# Substitutions in a nanobody against Myxococcota EthD

Target, the ethyl tert-butyl ether degradation protein EthD from Myxococcota (possibly a single domain of it): MPVYKLDRFEVRPDARLDAERAMFDYASYVRAELPDTMWTMYRDPHAPTRFTAIAVSRDAAAEARAVAAPGTATFLAAIEPLLVGAIETSASELVTSSDLQRRHRPDAKRARRR

Starting binder, a 123-residue nanobody (VHH): QVQLQESGGGLVQAGSSLRLACAATGSTSGIETLGWYRQAPGKQRGMVAIISSGGKTRYADSVKGRFTISRDNAKNTVYLQMNSLKPEDTATYYCHARTATYRGNIRRTRFYWGQGTQVTVSS

The predicted pose of the binder on its target:
């Protein structure tokens, strides 16, 4: 089952561009090296030093690989000296999504009738 | 609620060794990692070495084979043995702690820094 994690944190105002560079590099790493994880970073438009990341891993093994990956350690080491306060992390379970298309169901039922 | 106090920095010639120490006090039971970062003027602070509560270590590529991190759990102290020092190792070295606490399903990760100790390596 997919694993959903949210991370929320704030960086110093003078560190925002450095933090965003590290975020860009990590997104590139995840795309290249962690195909079973999607990672998306959002910035608060009214408080642009505050960020929310959403990580979606295919399953618990994929999440464990992402946590243990060298590029993840590199990213954390880059942002830790830039932070104000704590990183708050929560995990969630999927209930549903508008993108859960399963589909070809109508055609499958009609094919079976025949 | 974690206080970090560093010692052991100084001025040495290239090829020399130094040993840094960092004592952790306060709410130390929540510490997940202890370690060292360094910052040279005009550069960002970067990881040098970290050690987990379970003893797993990680090093920056530039120091592998020359630096060794170790931990004395009885004293809540972490050490950085720095051998074969080079001028590019010149920096302020900061002790660093990462802690985690939980509130419901929210994990709060905090970072603590020492005051920094200067290491200067002359040619």
């Amino acid at each position: 089952m997919p694993v959903y994690k949210l991370d929320r944190f704030e960086v110093r105002p003078d560190a925002r561009l450095d933090a965003e560079r590290a975020m860009f590099d990590y997104a590139s790493y995840v795309r290249a090296e962690l195909p079973d994880t999607m990672w998306t970073m959002y910035r608060d438009p009214h408080a642009p030093t505050r960020f929310t990341a959403i990580a979606v891993s295919r399953d618990a093994a994929a999440e464990a690989r992402a946590v243990a990956a060298p590029g993840t350690a590199t990213f954390l080491a880059a942002i830790e000296p830039l932070l104000v306060g704590a990183i708050e992390t929560s995990a969630s379970e999927l209930v549903t999504s508008s993108d859960l298309q399963r589909r070809h169901r109508p055609d499958a039922k009609r094919a079976r009738r025949r | 609620q974690v206080q970090l106090q560093e010692s052991g920095g100084g001025l040495v010639q290239a090829g020399s060794s130094l040993r840094l120490a960092c004592a952790a006090t306060g709410s130390t039971s929540g510490i997940e990692t202890l370690g060292w970062y360094r910052q040279a003027p005009g550069k960002q602070r970067g990881m040098v070495a970290i050690i987990s509560s379970g003893g797993k270590t990680r090093y920056a590529d530039s120091v592998k084979g020359r630096f060794t991190i170790s931990r004395d759990n009885a004293k809540n102290t972490v050490y950085l043995q720095m051998n074969s020092l080079k001028p590019e190792d010149t920096a302020t070295y900061y002790c660093h702690a990462r802690t985690a606490t939980y509130r419901g399903n929210i994990r709060r990760t905090r970072f603590y820094w020492g005051q920094g100790t200067q290491v200067t390596v002359s040619s």

The site combined a helical surface of the target, including Glu80 and Pro81, with a loop around Leu83 and the strand beginning at Ile87. In the starting model, the binder's CDR3 loop paired with that strand backbone to backbone, while framework residues met the helical surface and target Asp18. Residues are numbered sequentially along each chain, not by an antibody scheme.

Every structure here, and every gain, loss or tie in binding, was computed rather than measured.

Round 1. Basically, F111W pushed predicted binding downward from the starting design. Binder Phe111, in CDR3, had rested against target Glu80, Leu83 and Ile87, where the helix gives way to loop and strand. The tryptophan variant could not be placed reliably on the target, so its contacts were unknown. The larger indole may have been too bulky for this mostly nonpolar spot.

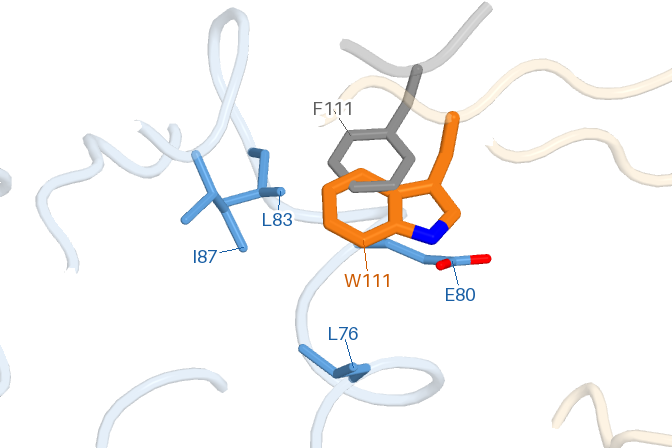
F111W beside target Leu76, Glu80, Leu83 and Ile87, with the old side chain gray, the new one orange and target residues blue. In every panel, a dashed line is a polar contact in that particular model; some don't hold up in repeat predictions, and the text doesn't count them.

Round 2. H96Y was likely neutral for predicted binding, relative to the best design so far. Binder His96, at the base of CDR3, hydrogen-bonded to target Glu80. Tyrosine kept that bond and also leaned against the glutamate, suggesting that either donor served and that the extra contact added little. His96 stayed.

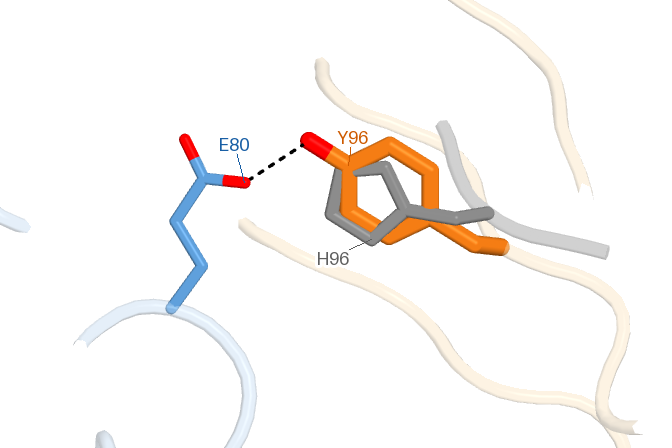
H96Y beside target Glu80.

Round 3. Benchmarked against the best design so far, the I106Y variant ranked far higher for predicted binding. In CDR3, binder Ile106 had lain against target Glu88, whereas tyrosine lay against Ser90, farther along the strand. Binder Asn105 gained a backbone hydrogen bond with target Ala91, and framework Tyr37 and Met47 settled onto target Ala77, although binder Arg110 drew back from target Ala86. The broad ring probably helped extend the strand pairing. I106Y was carried forward.

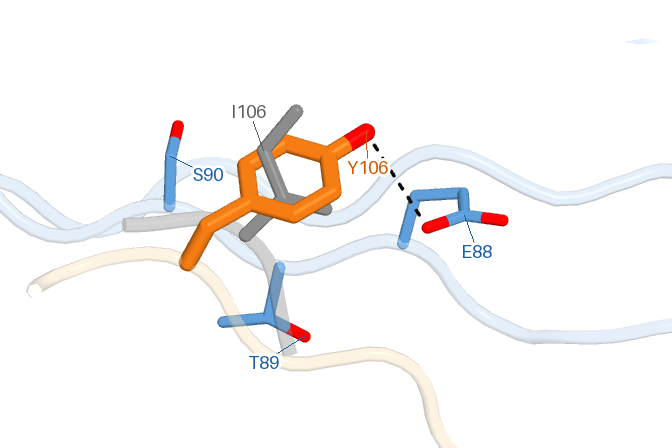
I106Y beside target Glu88, Thr89 and Ser90.

Round 4. Relative to the best design so far, R98K made the nanobody a far poorer predicted binder. CDR3 Arg98 had formed a salt bridge with target Glu80, but lysine found no lasting partner. The framework also lost contacts with target Pro81 and Asp18, while binder Arg110 returned to target Ala86. Positive charge alone was apparently insufficient without arginine's reach and flat, hydrogen-bonding guanidinium group.

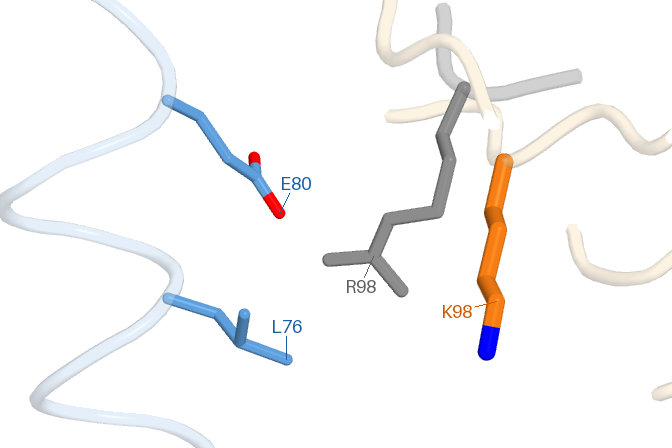
R98K beside target Leu76 and Glu80.

Round 5. The R110Y variant was predicted to leave this binder about as able to bind the target. CDR3 Arg110 only grazed target Ala86, and tyrosine made fuller contact with it. Covering that small loop residue seemed to be worth little, and Arg110 was retained.

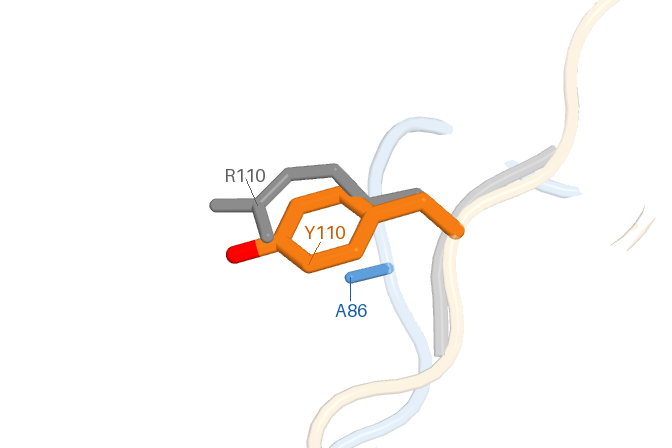
R110Y beside target Ala86.

Round 6. The computed binding outcome for T109V, compared with the best design so far, was a large loss. CDR3 Thr109 had paired with target Ile87 through the backbone, and the valine variant yielded no trustworthy arrangement of the complex. Valine has nearly threonine's shape, with a methyl in place of the hydroxyl. That hydroxyl may therefore have mattered, perhaps by steadying the loop, though no bond from it to the target was seen.

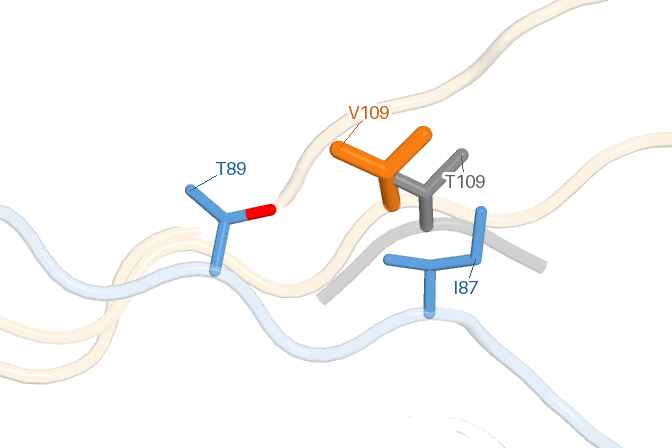
T109V beside target Ile87 and Thr89.

Round 7. Basically, N105L pushed predicted binding sharply downward. CDR3 Asn105 had held the backbone of target Ala91 through both its own backbone and its side chain. The variant's position on the target was uncertain, but a leucine side chain cannot hydrogen-bond, so this end of the pairing plausibly loosened.

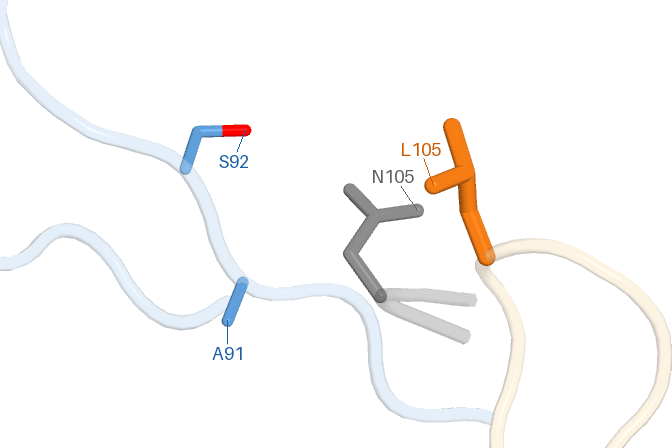
N105L, laid onto the earlier design's pose, beside target Ala91 and Ser92.

Round 8. T33V was likely beneficial for predicted binding, relative to the best design so far. Binder position 33 lies in CDR1, and neither threonine nor valine kept up any contact with the target, so the contacts did not explain the gain. An indirect effect on the binder's own packing was possible. T33V was carried forward alongside I106Y.

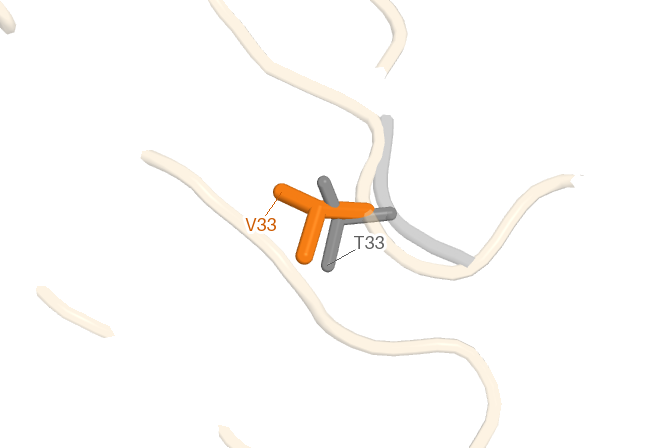
T33V, with no target residue near enough to be drawn.

Round 9. Benchmarked against the best design so far, the N105H variant ranked lower for predicted binding. The hydrogen bonds from binder Asn105 to target Ala91 gave way to glancing contact with target Thr89, Ser90 and Ala91. Histidine is polar, but its ring probably could not reproduce the geometry of the smaller amide.

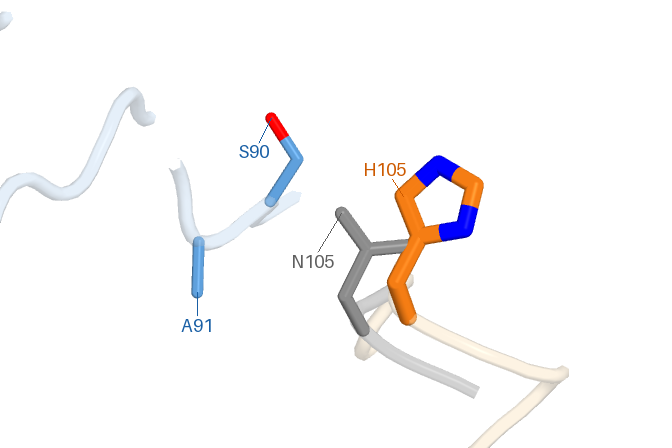
N105H beside target Ser90 and Ala91.

Round 10. Relative to the best design so far, T101P made the nanobody a much poorer predicted binder. Neither residue at this CDR3 position engaged the target steadily, and the only new contact was between binder Arg58 and target Thr74, which left the loss unexplained. Proline restricts the backbone and may have distorted the loop leading into the paired strand.

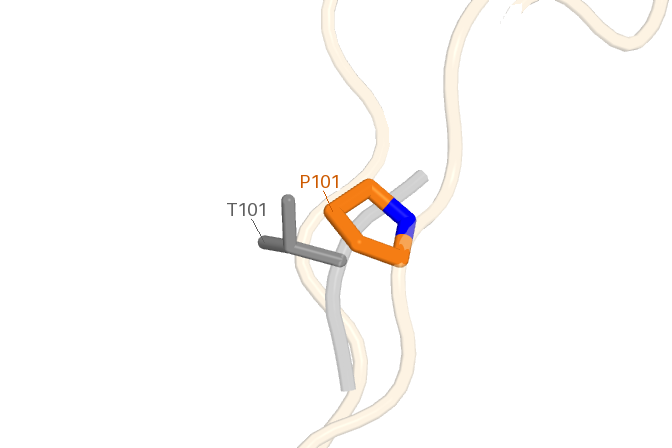
T101P, with no target residue near enough to be drawn.

Round 11. The Y106I variant, a return to the starting residue, was predicted to leave this binder less able to bind the target. The side chain moved from target Ser90 back to Glu88, and the backbone bond between binder Asn105 and target Ala91 disappeared. This mirrored round 3 and supported the inference that binder Tyr106 helped hold the longer pairing.

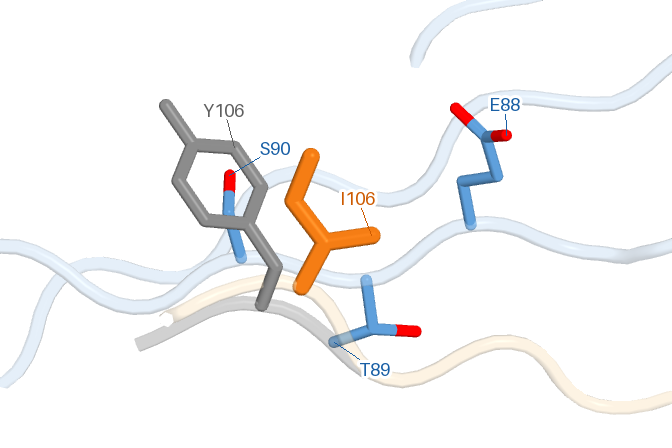
Y106I beside target Glu88, Thr89 and Ser90.

Round 12. The computed binding outcome for F111L, compared with the best design so far, was a wash. Leucine kept contact with target Glu80 and Leu83 but not Ile87. Binder Thr109 now rested on that isoleucine, and binder Tyr37 hydrogen-bonded to the backbone of target Ala77. An aromatic ring seemed dispensable if a sizeable hydrophobic side chain took its place. Phe111 stayed in the binder.

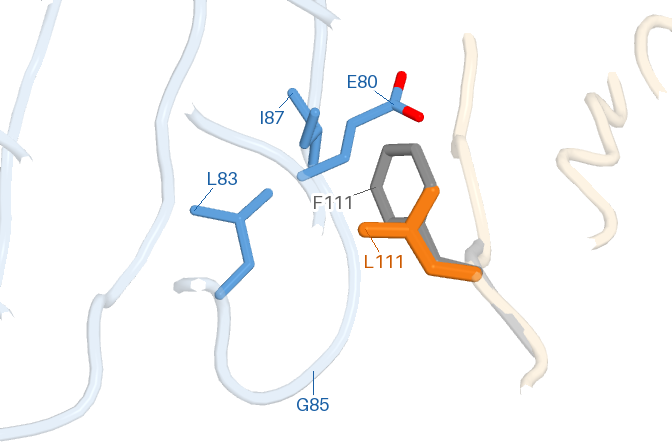
F111L beside target Glu80, Leu83, Gly85 and Ile87.

Round 13. Basically, F111A pushed predicted binding a long way down. Alanine lost phenylalanine's contacts with target Leu83 and Ile87 and scarcely reached Glu80. Binder Tyr37 and Trp113 closed onto that glutamate without making up the difference. A lone methyl probably left the nonpolar spot underfilled.

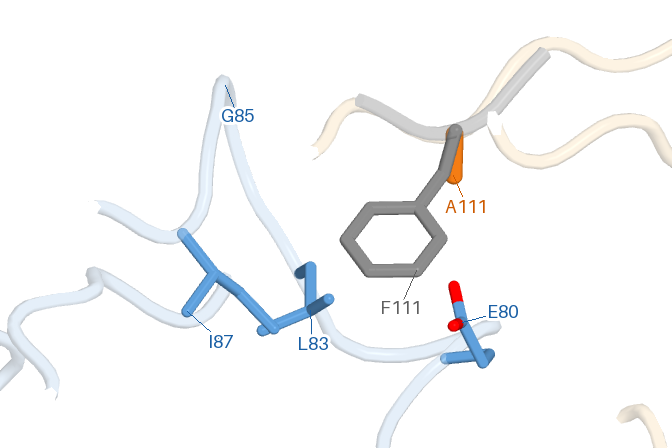
F111A beside target Glu80, Leu83, Gly85 and Ile87.

Round 14. T109I was likely very detrimental to predicted binding, relative to the best design so far. Isoleucine preserved the backbone bond with target Ile87, so the contacts did not account for the drop. Both valine and isoleucine generally suit strands, which again suggested that binder position 109 depended on threonine's polar hydroxyl.

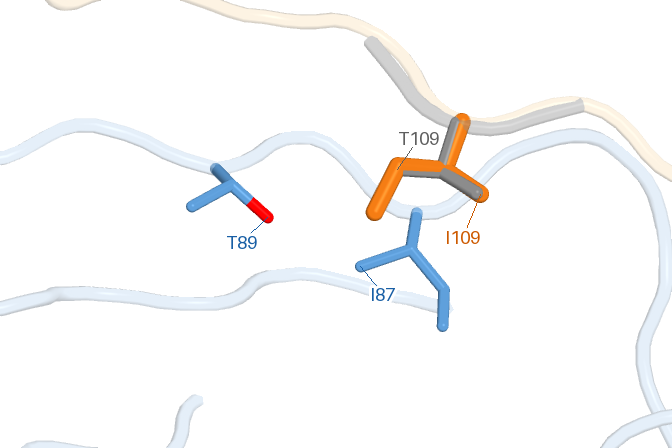
T109I beside target Ile87 and Thr89.

Round 15. Benchmarked against the best design so far, the R107I variant ranked about equally for predicted binding. CDR3 Arg107 bonded to target Thr89 through its backbone, as did isoleucine, and binder Tyr106 added a hydrogen bond to target Glu88. The backbone apparently mattered more here than the charge. Binder Arg107 was retained.

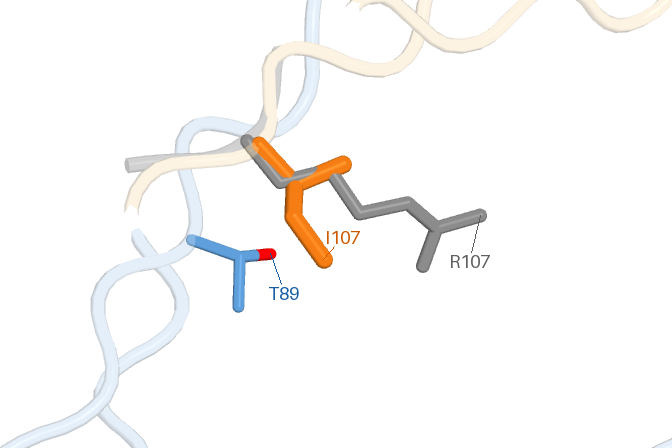
R107I beside target Thr89.

Round 16. Relative to the best design so far, R58Y made the nanobody a poorer predicted binder. CDR2 Arg58 had lain against target Ala73 and hydrogen-bonded to Thr74 on the same helix. Tyrosine merely brushed target Ala68 and Ala73. Its rigid ring presumably could not deliver a donor to the place that flexible arginine reached.

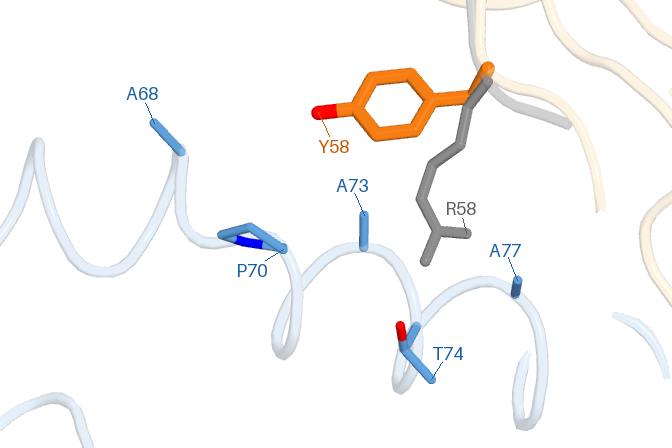
R58Y beside target Ala68, Pro70, Ala73, Thr74 and Ala77.

Round 17. The N105L variant, now made on the T33V+I106Y design, was predicted to leave this binder less able to bind the target. Leucine kept the backbone pairing with target Ala91 but lacked asparagine's side-chain bond, and a new bond from binder Tyr37 to the backbone of target Ala77 did not compensate. The loss was milder than in round 7, but it again pointed to the amide.

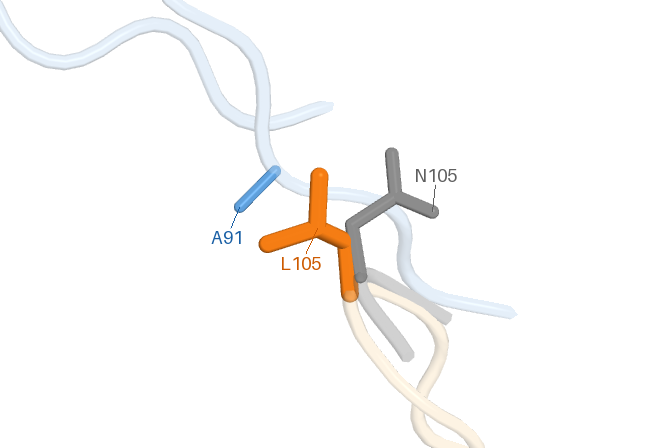
N105L beside target Ala91.

Round 18. The computed binding outcome for F111Y, compared with the best design so far, was a large loss. Phenylalanine had fitted against target Glu80, Leu83 and Ile87, whereas the tyrosine variant had no dependable placement. Burying a hydroxyl among nonpolar side chains may have been costly. Size alone was an unlikely explanation, since the larger tryptophan had done less harm, albeit on an earlier design.

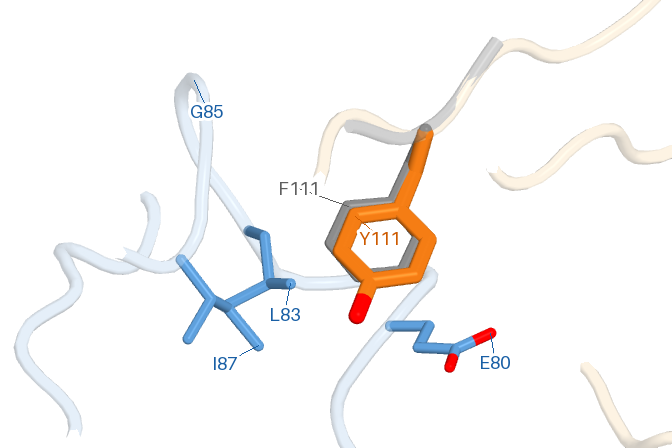
F111Y beside target Glu80, Leu83, Gly85 and Ile87.

Round 19. Basically, R107P pushed predicted binding steeply downward. Proline retained a backbone bond with target Thr89 and pressed against it, while binder Tyr106 gained contact with target Ala91. However, binder Asn105 lost its backbone pairing with that alanine, and binder Arg108 left target Ala86. With a constrained ring and no backbone NH, proline probably disturbed a strand that had tolerated isoleucine.

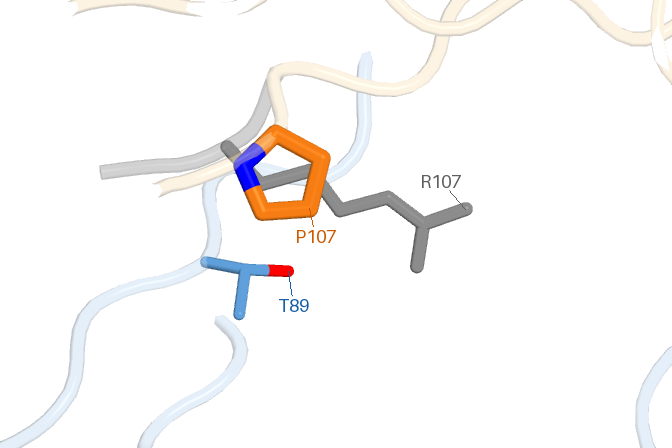
R107P beside target Thr89.

The best design overall was T33V+I106Y: QVQLQESGGGLVQAGSSLRLACAATGSTSGIEVLGWYRQAPGKQRGMVAIISSGGKTRYADSVKGRFTISRDNAKNTVYLQMNSLKPEDTATYYCHARTATYRGNYRRTRFYWGQGTQVTVSS

It ranked far above the starting design for predicted binding, and its interface was modelled with moderate confidence.

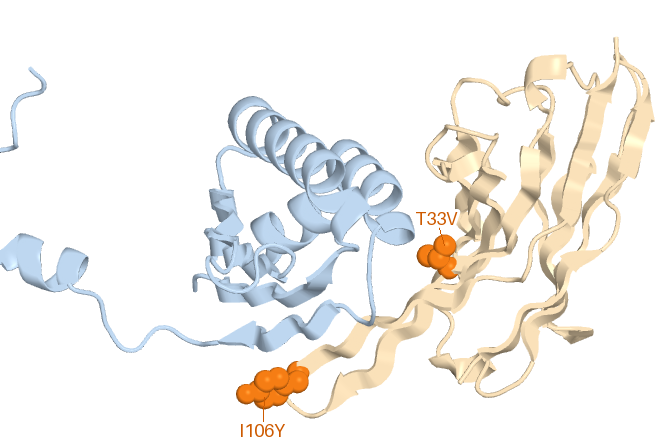
The whole final complex, with the target pale blue, the binder pale orange and the side chains changed by T33V+I106Y as orange spheres.

Against this target, the predictions favored a CDR3 that paired with the strand, with the backbones of binder positions 105, 107 and 109 meeting target Ala91, Thr89 and Ile87. Along that stretch of the binder they preferred asparagine's small amide at 105, tyrosine's ring at 106 and threonine's hydroxyl at 109, while 107 accepted isoleucine and 110 accepted tyrosine. Binder position 111 called for a sizeable, wholly nonpolar side chain, phenylalanine or leucine, beside target Leu83.

On the helical side, the predictions favored arginine at binder position 98 and a hydrogen-bond donor at 96, both facing target Glu80, and arginine at binder position 58 reaching target Thr74. Valine was preferred at binder position 33, without steady target contact. The salt bridge from binder Arg108 to target Glu88 and the framework contacts with target Asp18, Ala77 and Pro81 also belonged to the modelled interface, but were never tested directly. The binder changes predicted to be worth avoiding were proline at 101 or 107, lysine at 98, tyrosine at 58, leucine or histidine at 105, isoleucine at 106, valine or isoleucine at 109, and a tiny, oversized or hydroxyl-bearing side chain at 111.